Q: The target is a bacterial ferredoxin: MISINNQCIGCGMCQSIIDTVFKVEGIPAKVIRQPKTPEEEKLCEQAIESCPTHAILNDANMKMAA

The starting antibody Fv, with heavy (HC) and light (LC) chains each numbered sequentially, is: VH: QVKLVESGGGVVQPGRSLRLSCEASGFTYSLDITHWVRQAPGKGLEWVAVIYHNGDVTYYADSVKGRFTISRDNSKNTVFMQMDSLRAEDTAVYYCHRQPGPYQPGIHYWGQGTLVTVSS VL: DIQMTQSPSTLSASVGDRVTITCRASQFIYNILAWYQQKPGKAPKLLIYKASNLASGVPSRFSGSGSETHFTLTISSLQPDDVATYYCQEELGIKPTFGQGTKVEIK

Backbone model:
């Protein structure tokens, strides 16, 4: 599950990568829908990598960090 | 009408310092993203550094990391770049490149550049 | 880091010719690529954003195409005002990278 924490600074890179999932209407940005296809999941992973504050999280990845 | 004006360029010897300024006017952006991009004489464009609106998030090209520091004063709508330990290969025109926040890929602002020459 | 490779380095063509410049990315960058025009002594000017969208005020003879890793800038009928150096730039990474540039000349 994709989420955004309070480290987000509202830069809008994630929205420019995939605007069906991310929307900037303030700070932090919002996840307006979860990815539904493998392509959308891939774009969300790219948004995670491209986030300048690393504010975008994927719960599946968090379990592997423990 | 949005304008970006760079200043602070000049001729200096290797190992010296310069401070560049990029002053913006006509902006109402609160979440802007500002880059420095340089161009050595007769060469291509090279990205140098970025600063985000909050002033704490910055990134640098490997070629300048540890020597250059980007900063901003939002009360003056100005972005700075402190350039220490200058080398001959830093000789270039330095452009200020600003993007609105949230990022809009079709909207780019450029200054006209300021020349930095590093020579003995 | 993403590397951008432009070709050709220099292109000489006649007025009215169709001109094509290519740009390749070392990684998948989707459609997140810009094209710039730069004339001597001037700042770069945005021509194309997101691979295929024409920037405001840019003549319709310019077009962009491509996605993923292979991109093309096309000038459908070269004009004297188009003599310039053209750069691609990926906008996906935190550290955006430019291509080496393509100098377009009229013979």
């Amino acid at each position: 599950m994709i989420s955004i924490n309070n480290q987000c600074i509202g830069c809008g890179m994630c929205q420019s990568i995939i605007d069906t999932v991310f929307k900037v209407e303030g700070i932090p940005a919002k996840v307006i829908r979860q990815p539904k296809t493998p392509e959308e999941e891939k774009l969300c992973e790219q948004a995670i990598e491209s986030c300048p504050t690393h504010a975008i999280l994927n719960d599946a990845n968090m379990k592997m960090a423990a | 009408q949005v304008k970006l004006v760079e200043s602070g360029g000049g001729v200096v010897q290797p190992g010296r310092s310069l401070r560049l300024s990029c002053e913006a006017s006509g902006f109402t952006y609160s979440l802007d993203i500002t880059h420095w991009v340089r161009q050595a004489p007769g060469k291509g464009l090279e990205w140098v550094a970025v600063i985000y609106h909050n002033g704490d998030v910055t990134y640098y090209a490997d070629s300048v990391k540890g020597r250059f520091t980007i900063s901003r004063d939002n009360s003056k709508n100005t972005v700075f770049m402190q350039m220490d330990s200058l080398r001959a290969e830093d000789t270039a025109v330095y452009y200020c490149h600003r993007q609105p926040g949230p990022y809009q890929p079709g909207i780019h602002y450029w200054g006209q550049g300021t020349l930095v020459t590093v020579s003995s | 880091d993403i590397q951008m490779t432009q070709s050709p380095s220099t292109l000489s063509a006649s007025v009215g010719d169709r001109v094509t410049i290519t740009c390749r990315a070392s990684q998948f960058i989707y459609n997140i690529l810009a094209w710039y025009q730069q004339k001597p002594g001037k700042a770069p000017k945005l021509l194309i954003y997101k691979a295929s969208n024409l920037a405001s005020g840019v003549p319709s003879r310019f077009s962009g195409s491509g996605s993923e890793t292979h991109f093309t800038l096309t000038i459908s009928s070269l004009q004297p005002d188009d003599v310039a150096t053209y750069y691609c730039q990926e906008e996906l990474g935190i550290k955006p990278t430019f291509g080496q540039g393509t100098k377009v000349e009229i013979k």

A: All structures and binding outcomes here are computed, not measured in an assay.

Q: LC Y30, in CDR-L1, rests against target L43 and Q46. Would you expect LC Y30S to destabilise the complex?

A: No, it is likely stabilised, and this candidate becomes the incumbent. Serine only grazes L43, but LC F28 now meets Q46, perhaps because removing one ring makes room for another.

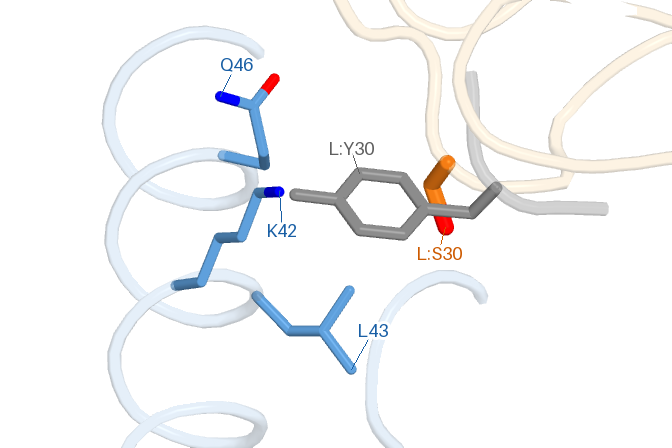
LC Y30S beside target K42, L43 and Q46, with the old side chain gray, the new orange and the target blue. Here and below, any dashes link polar atoms that lie close in one sampled model; the text counts only contacts that most of the models share.

Q: HC Y59 touches target P52 and hydrogen-bonds to its backbone; LC I94 touches S50 and P52. Could HC Y59L + LC I94L tighten the hold?

A: No, a looser hold is predicted. LC L94 keeps both contacts, but HC L59 makes no lasting one, so the lost tyrosine is the likelier cause.

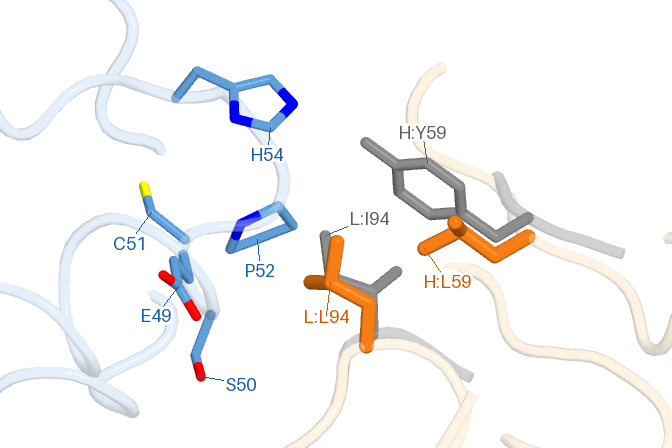
HC Y59L + LC I94L near target S50, P52 and H54.

Q: HC Y52, in CDR-H2, lies against target I9, C11 and P52. Is the binder improved by HC Y52F?

A: Apparently not; predicted binding is about the same, so the incumbent stays. Phenylalanine keeps all these contacts, suggesting the hydroxyl adds little on this nonpolar patch.

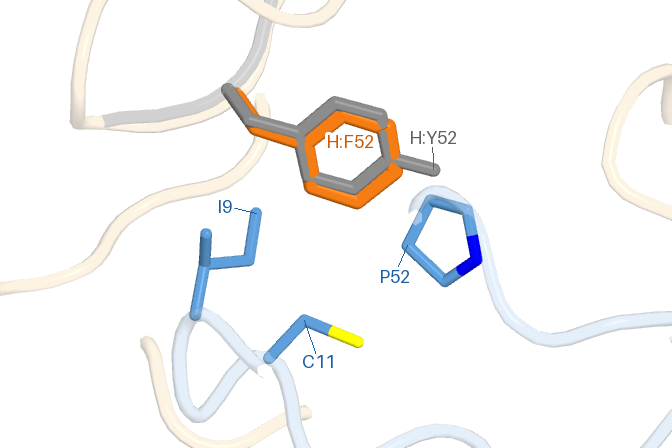
HC Y52F beside target I9, C11 and P52.

Q: HC P102, in CDR-H3, touches target V24. Would replacing it and that same tyrosine, HC Y52M + P102H, destabilise the complex?

A: Yes, it is likely destabilised. HC M52 loses C11. HC H102 contacts C11, G12 and M13, taking over a backbone hydrogen bond to C11 from HC Y103. Flexible methionine may fit worse than a ring, though neither edit is isolated.

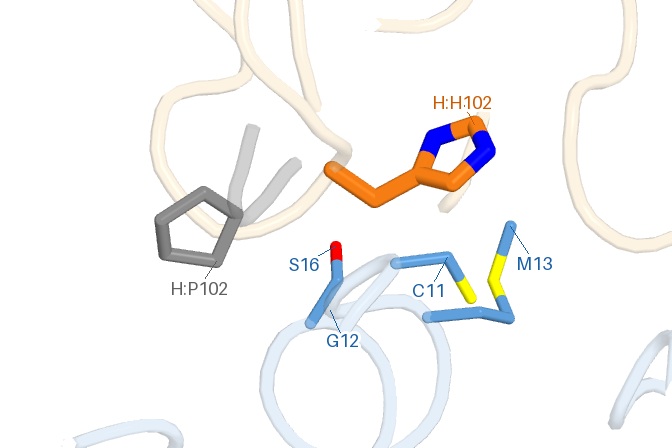
HC P102H near target C11, G12 and M13, with the old binder overlaid on the new pose.

Q: Could HC P102R alone, replacing the proline on target V24, give a tighter hold?

A: No, the predicted hold stays similar. Arginine gains G12, M13 and the C11 backbone bond, while HC Y103 loses that bond, M13 and S16. The exchange seems to cancel out.

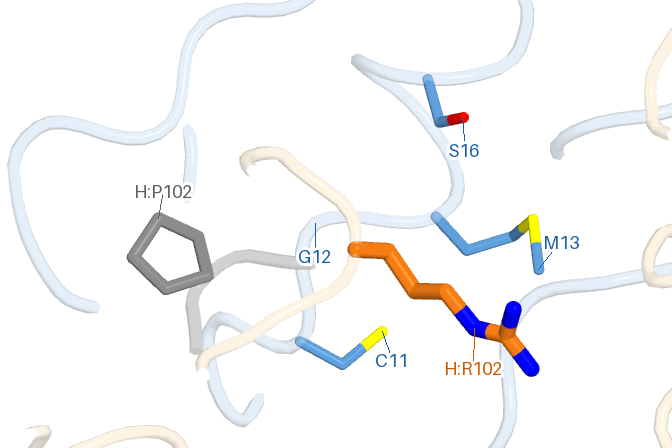
HC P102R near target C11, G12 and M13, with the old binder overlaid on the new pose.

Q: LC S30 grazes target L43, and LC I32 grazes S16 and I17. Does LC S30R + I32T improve the binder?

A: It appears not; predicted binding worsens. Arginine touches L43 and bonds to the I17 backbone, and threonine touches I17. But HC Y103 loses G12, M13 and its C11 bond, which may outweigh those gains.

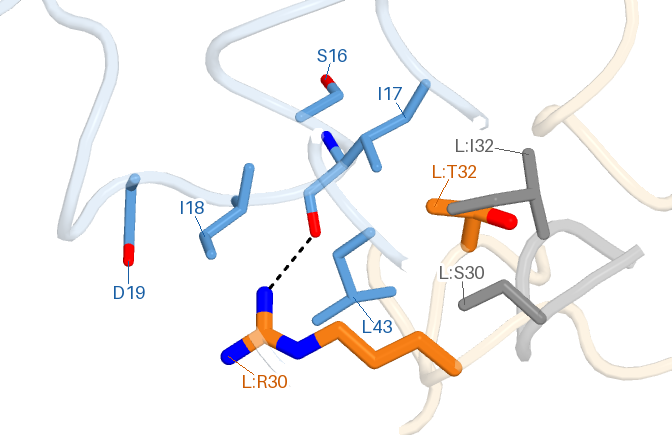
LC S30R + I32T beside target S16, I17 and L43.

Q: LC L92, in CDR-L3, contacts target I17 and Q46, and its backbone bonds to S50. Would you expect LC L92E to destabilise the complex?

A: Yes, the predicted loss is large, and no reliable binding pose emerges. Burying a charge against nonpolar I17 is plausibly costly.

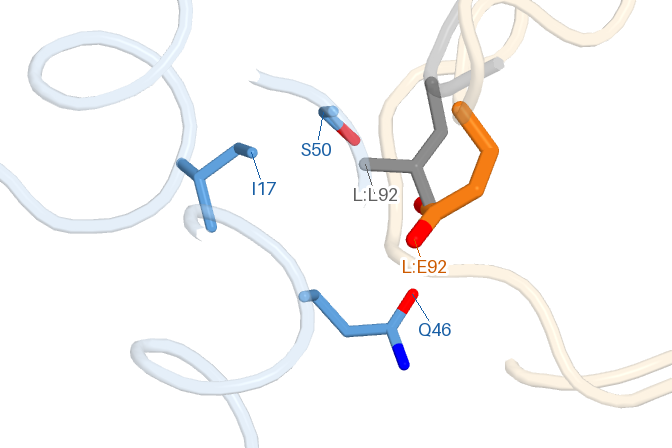
LC L92E overlaid on the earlier pose, near target I17, Q46 and S50.

Q: HC H53 hydrogen-bonds to the target's I9 backbone, and LC S30 skims L43. Could HC H53M + LC S30H tighten the hold?

A: No, the modelled hold stays similar. Methionine trades the bond for nonpolar contact with I9 and C11, while histidine settles against L43. Gains and losses may balance.

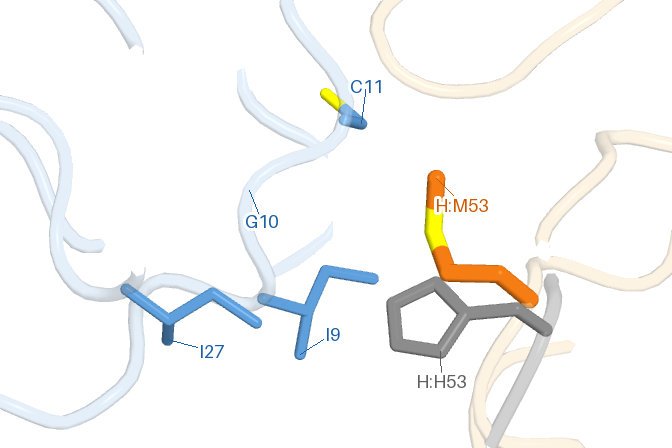
HC H53M beside target I9 and C11.

Q: HC Y59 rests on target P52 and bonds to its backbone; LC K50, in CDR-L2, bonds to the S16 backbone. Is the binder improved by HC Y59F + LC K50L?

A: It appears not; predicted binding worsens sharply, leaving no trustworthy pose. Both edits remove a side-chain hydrogen-bond donor, so either or both could be responsible.

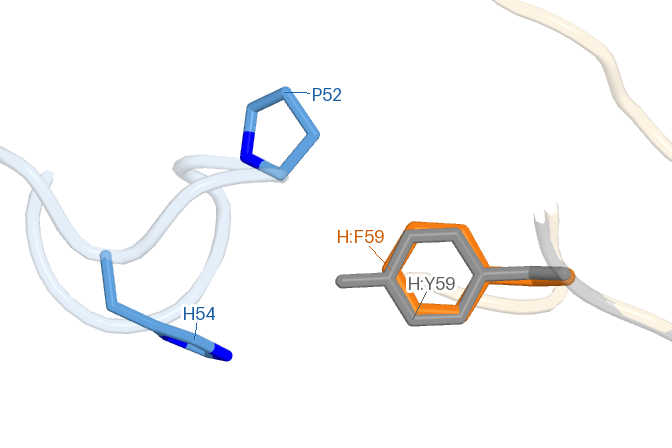
HC Y59F overlaid on the earlier pose, near target P52 and H54.

Q: HC P102 touches target V24, and LC I94 touches S50 and P52. Would HC P102Y + LC I94K destabilise the complex?

A: No, it is likely stabilised, making this the incumbent. HC Y102 covers C11, G12 and M13 and takes over the C11 backbone bond, while HC Y103 shifts to Q15 and V24. LC K94 hydrogen-bonds to target H54. Broader ring contact, the lysine's bond or both could explain the gain.

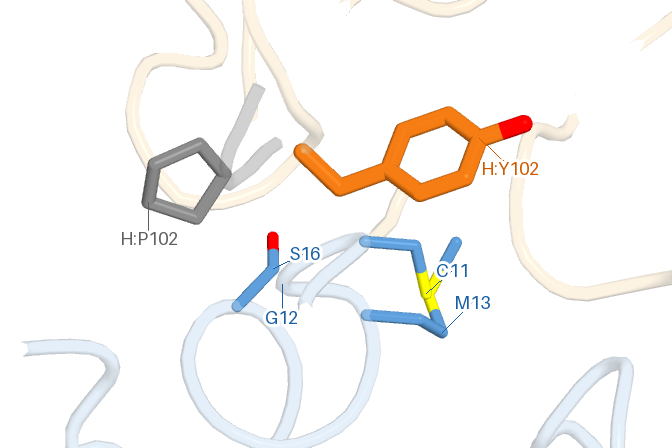
HC P102Y near target C11, G12 and M13, with the old binder overlaid on the new pose.

Q: HC I33 brushes target C11, and HC P105 brushes S16. Could HC I33L + P105G give a tighter hold?

A: No, a looser one is predicted. Neither replacement keeps a lasting contact. Such light contacts explain little, but glycine may make CDR-H3 too flexible.

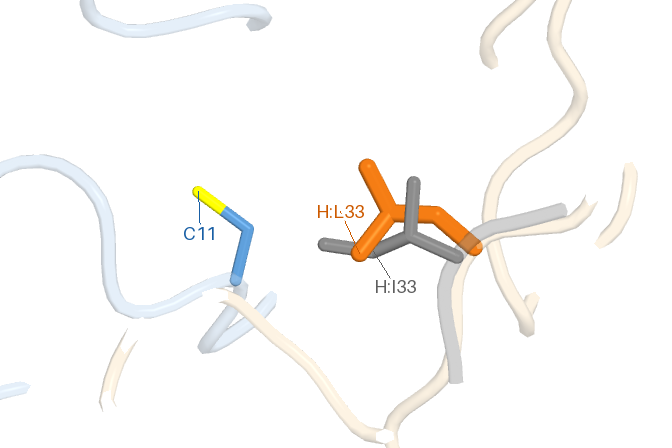
HC I33L near target C11.

Q: HC N54 just reaches target I9, and LC K50 bonds to the S16 backbone. Does HC N54V + LC K50L improve the binder?

A: It appears not; predicted binding is far worse. Valine contacts I9, but leucine cannot bond to S16, and HC Y102 loses its C11 bond. Both candidates carrying LC K50L fall sharply, which implicates that edit without isolating it.

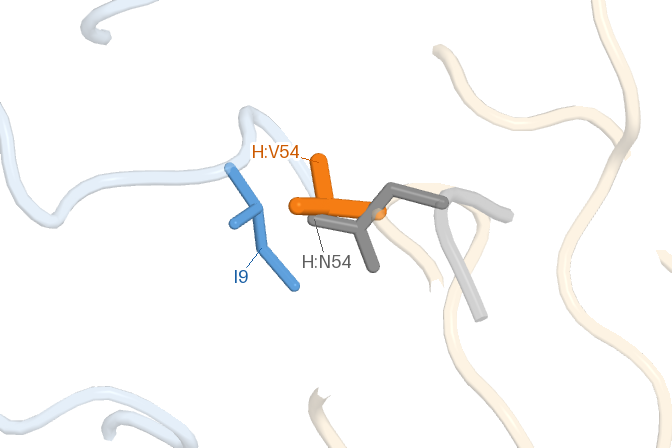
HC N54V beside target I9.

Q: HC Y102 covers target C11, G12 and M13 and bonds to C11; HC Y103 touches G12, Q15 and V24. Would you expect HC Y102P + Y103E to destabilise the complex?

A: No, stability likely stays about the same, and the incumbent remains. Proline keeps C11 and G12, glutamate makes no lasting contact, and LC K50 now rests on S16. The contacts don't explain why losing both aromatics costs so little.

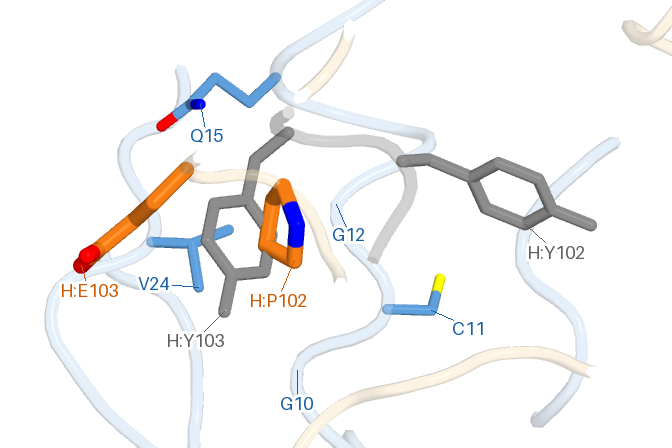
HC Y102P + Y103E near target C11, G12 and V24, with the old binder overlaid on the new pose.

Q: Could HC Y102D + Y103R, replacing those same tyrosines over target C11 to V24, tighten the hold?

A: No, a much looser hold is predicted. Aspartate keeps G12, M13 and the C11 bond and adds a backbone bond to S16, while arginine only skims the surface. A carboxylate may pay heavily for shedding water here, though arginine could share the blame.

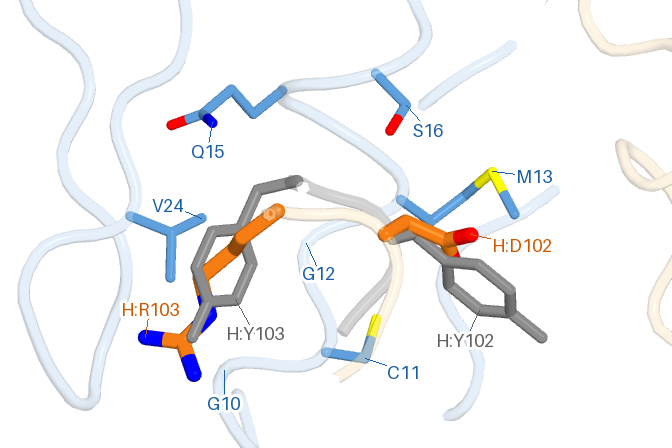
HC Y102D + Y103R near target C11, G12, M13 and S16.

Q: In CDR-H3, HC G101 grazes target C11 and HC I107 makes no lasting contact. Is the binder improved by HC G101L + I107P?

A: It appears so in the prediction, and this becomes the incumbent. Leucine only brushes G10 and C11, and proline stays off the target. HC H53 gains contact with I9 and HC Y103 with C11, while contacts with target I27 and Q46 are lost elsewhere. Both edits restrict the backbone, so a steadier loop may be the reason.

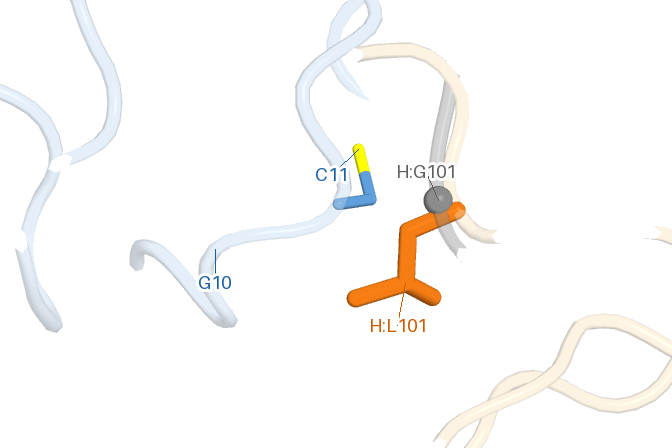
HC G101L beside target G10 and C11.

Q: HC Y52 contacts target I9, C11 and P52; HC Y103 contacts C11, G12, Q15 and V24. Would HC Y52L + Y103F destabilise the complex?

A: Yes, it is likely destabilised. Phenylalanine keeps its contacts, but leucine loses C11, as methionine did, hinting that HC 52 needs a ring. LC K94 also loses the bond it makes to the target's E49 backbone in the incumbent.

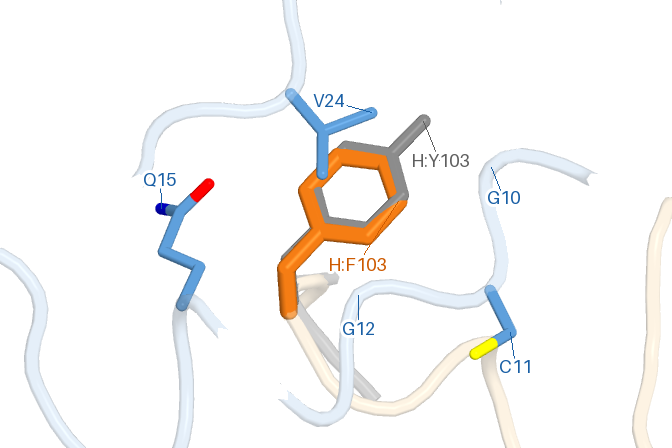
HC Y103F near target C11, G12, Q15 and V24.

Q: HC Y102 lies across target C11, G12 and M13, with a backbone bond to C11. Could HC Y102G give a tighter hold?

A: No, the predicted hold is far looser. The bond survives, but the packing disappears, and HC Y103 leaves G12, Q15 and V24 for M13. Since proline is tolerated, the position seems to need some packing or rigidity, and glycine offers neither.

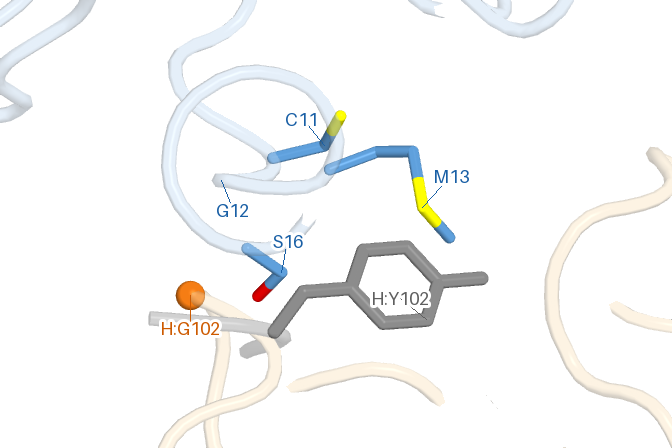
HC Y102G near target C11, G12 and M13.

Q: Which design is best overall?

A: The incumbent, carrying HC G101L + P102Y + I107P and LC Y30S + I94K, is predicted to bind far better than the start, with a confidently modelled interface: VH: QVKLVESGGGVVQPGRSLRLSCEASGFTYSLDITHWVRQAPGKGLEWVAVIYHNGDVTYYADSVKGRFTISRDNSKNTVFMQMDSLRAEDTAVYYCHRQPLYYQPGPHYWGQGTLVTVSS VL: DIQMTQSPSTLSASVGDRVTITCRASQFISNILAWYQQKPGKAPKLLIYKASNLASGVPSRFSGSGSETHFTLTISSLQPDDVATYYCQEELGKKPTFGQGTKVEIK

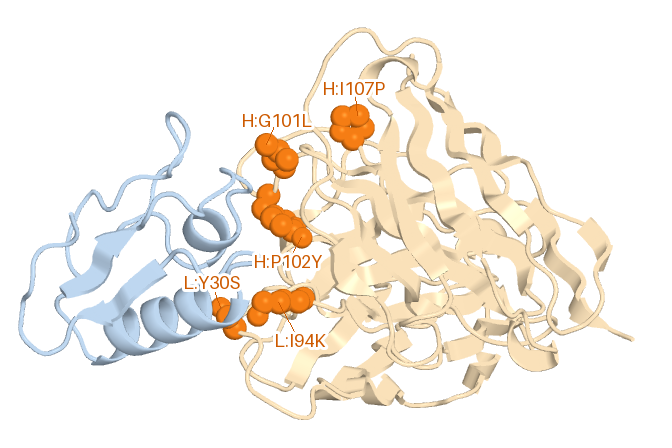
The final complex, target pale blue and binder pale orange, with changed side chains as orange spheres.

Q: What does this target want from a binder?

A: The predictions favor an aromatic ring at HC 52 against target I9, C11 and P52, and a firm CDR-H3 over C11 to M13. The best design has tyrosines at HC 102 and 103, though a proline and glutamate pair does about as well.

They also favor donors reaching the target's backbone, HC Y59 to P52 and LC K50 to S16, although neither is tested alone. LC L92 supplies a nonpolar side chain against I17, and serine beats tyrosine at LC 30, with LC F28 covering the neighbouring helix. LC K94 adds a polar contact, though its own contribution is uncertain.

They clearly disfavor glutamate at LC 92 and glycine at HC 102. On evidence from paired edits, they also argue against leucine at LC 50, non-aromatic residues at HC 52, and HC Y102D + Y103R.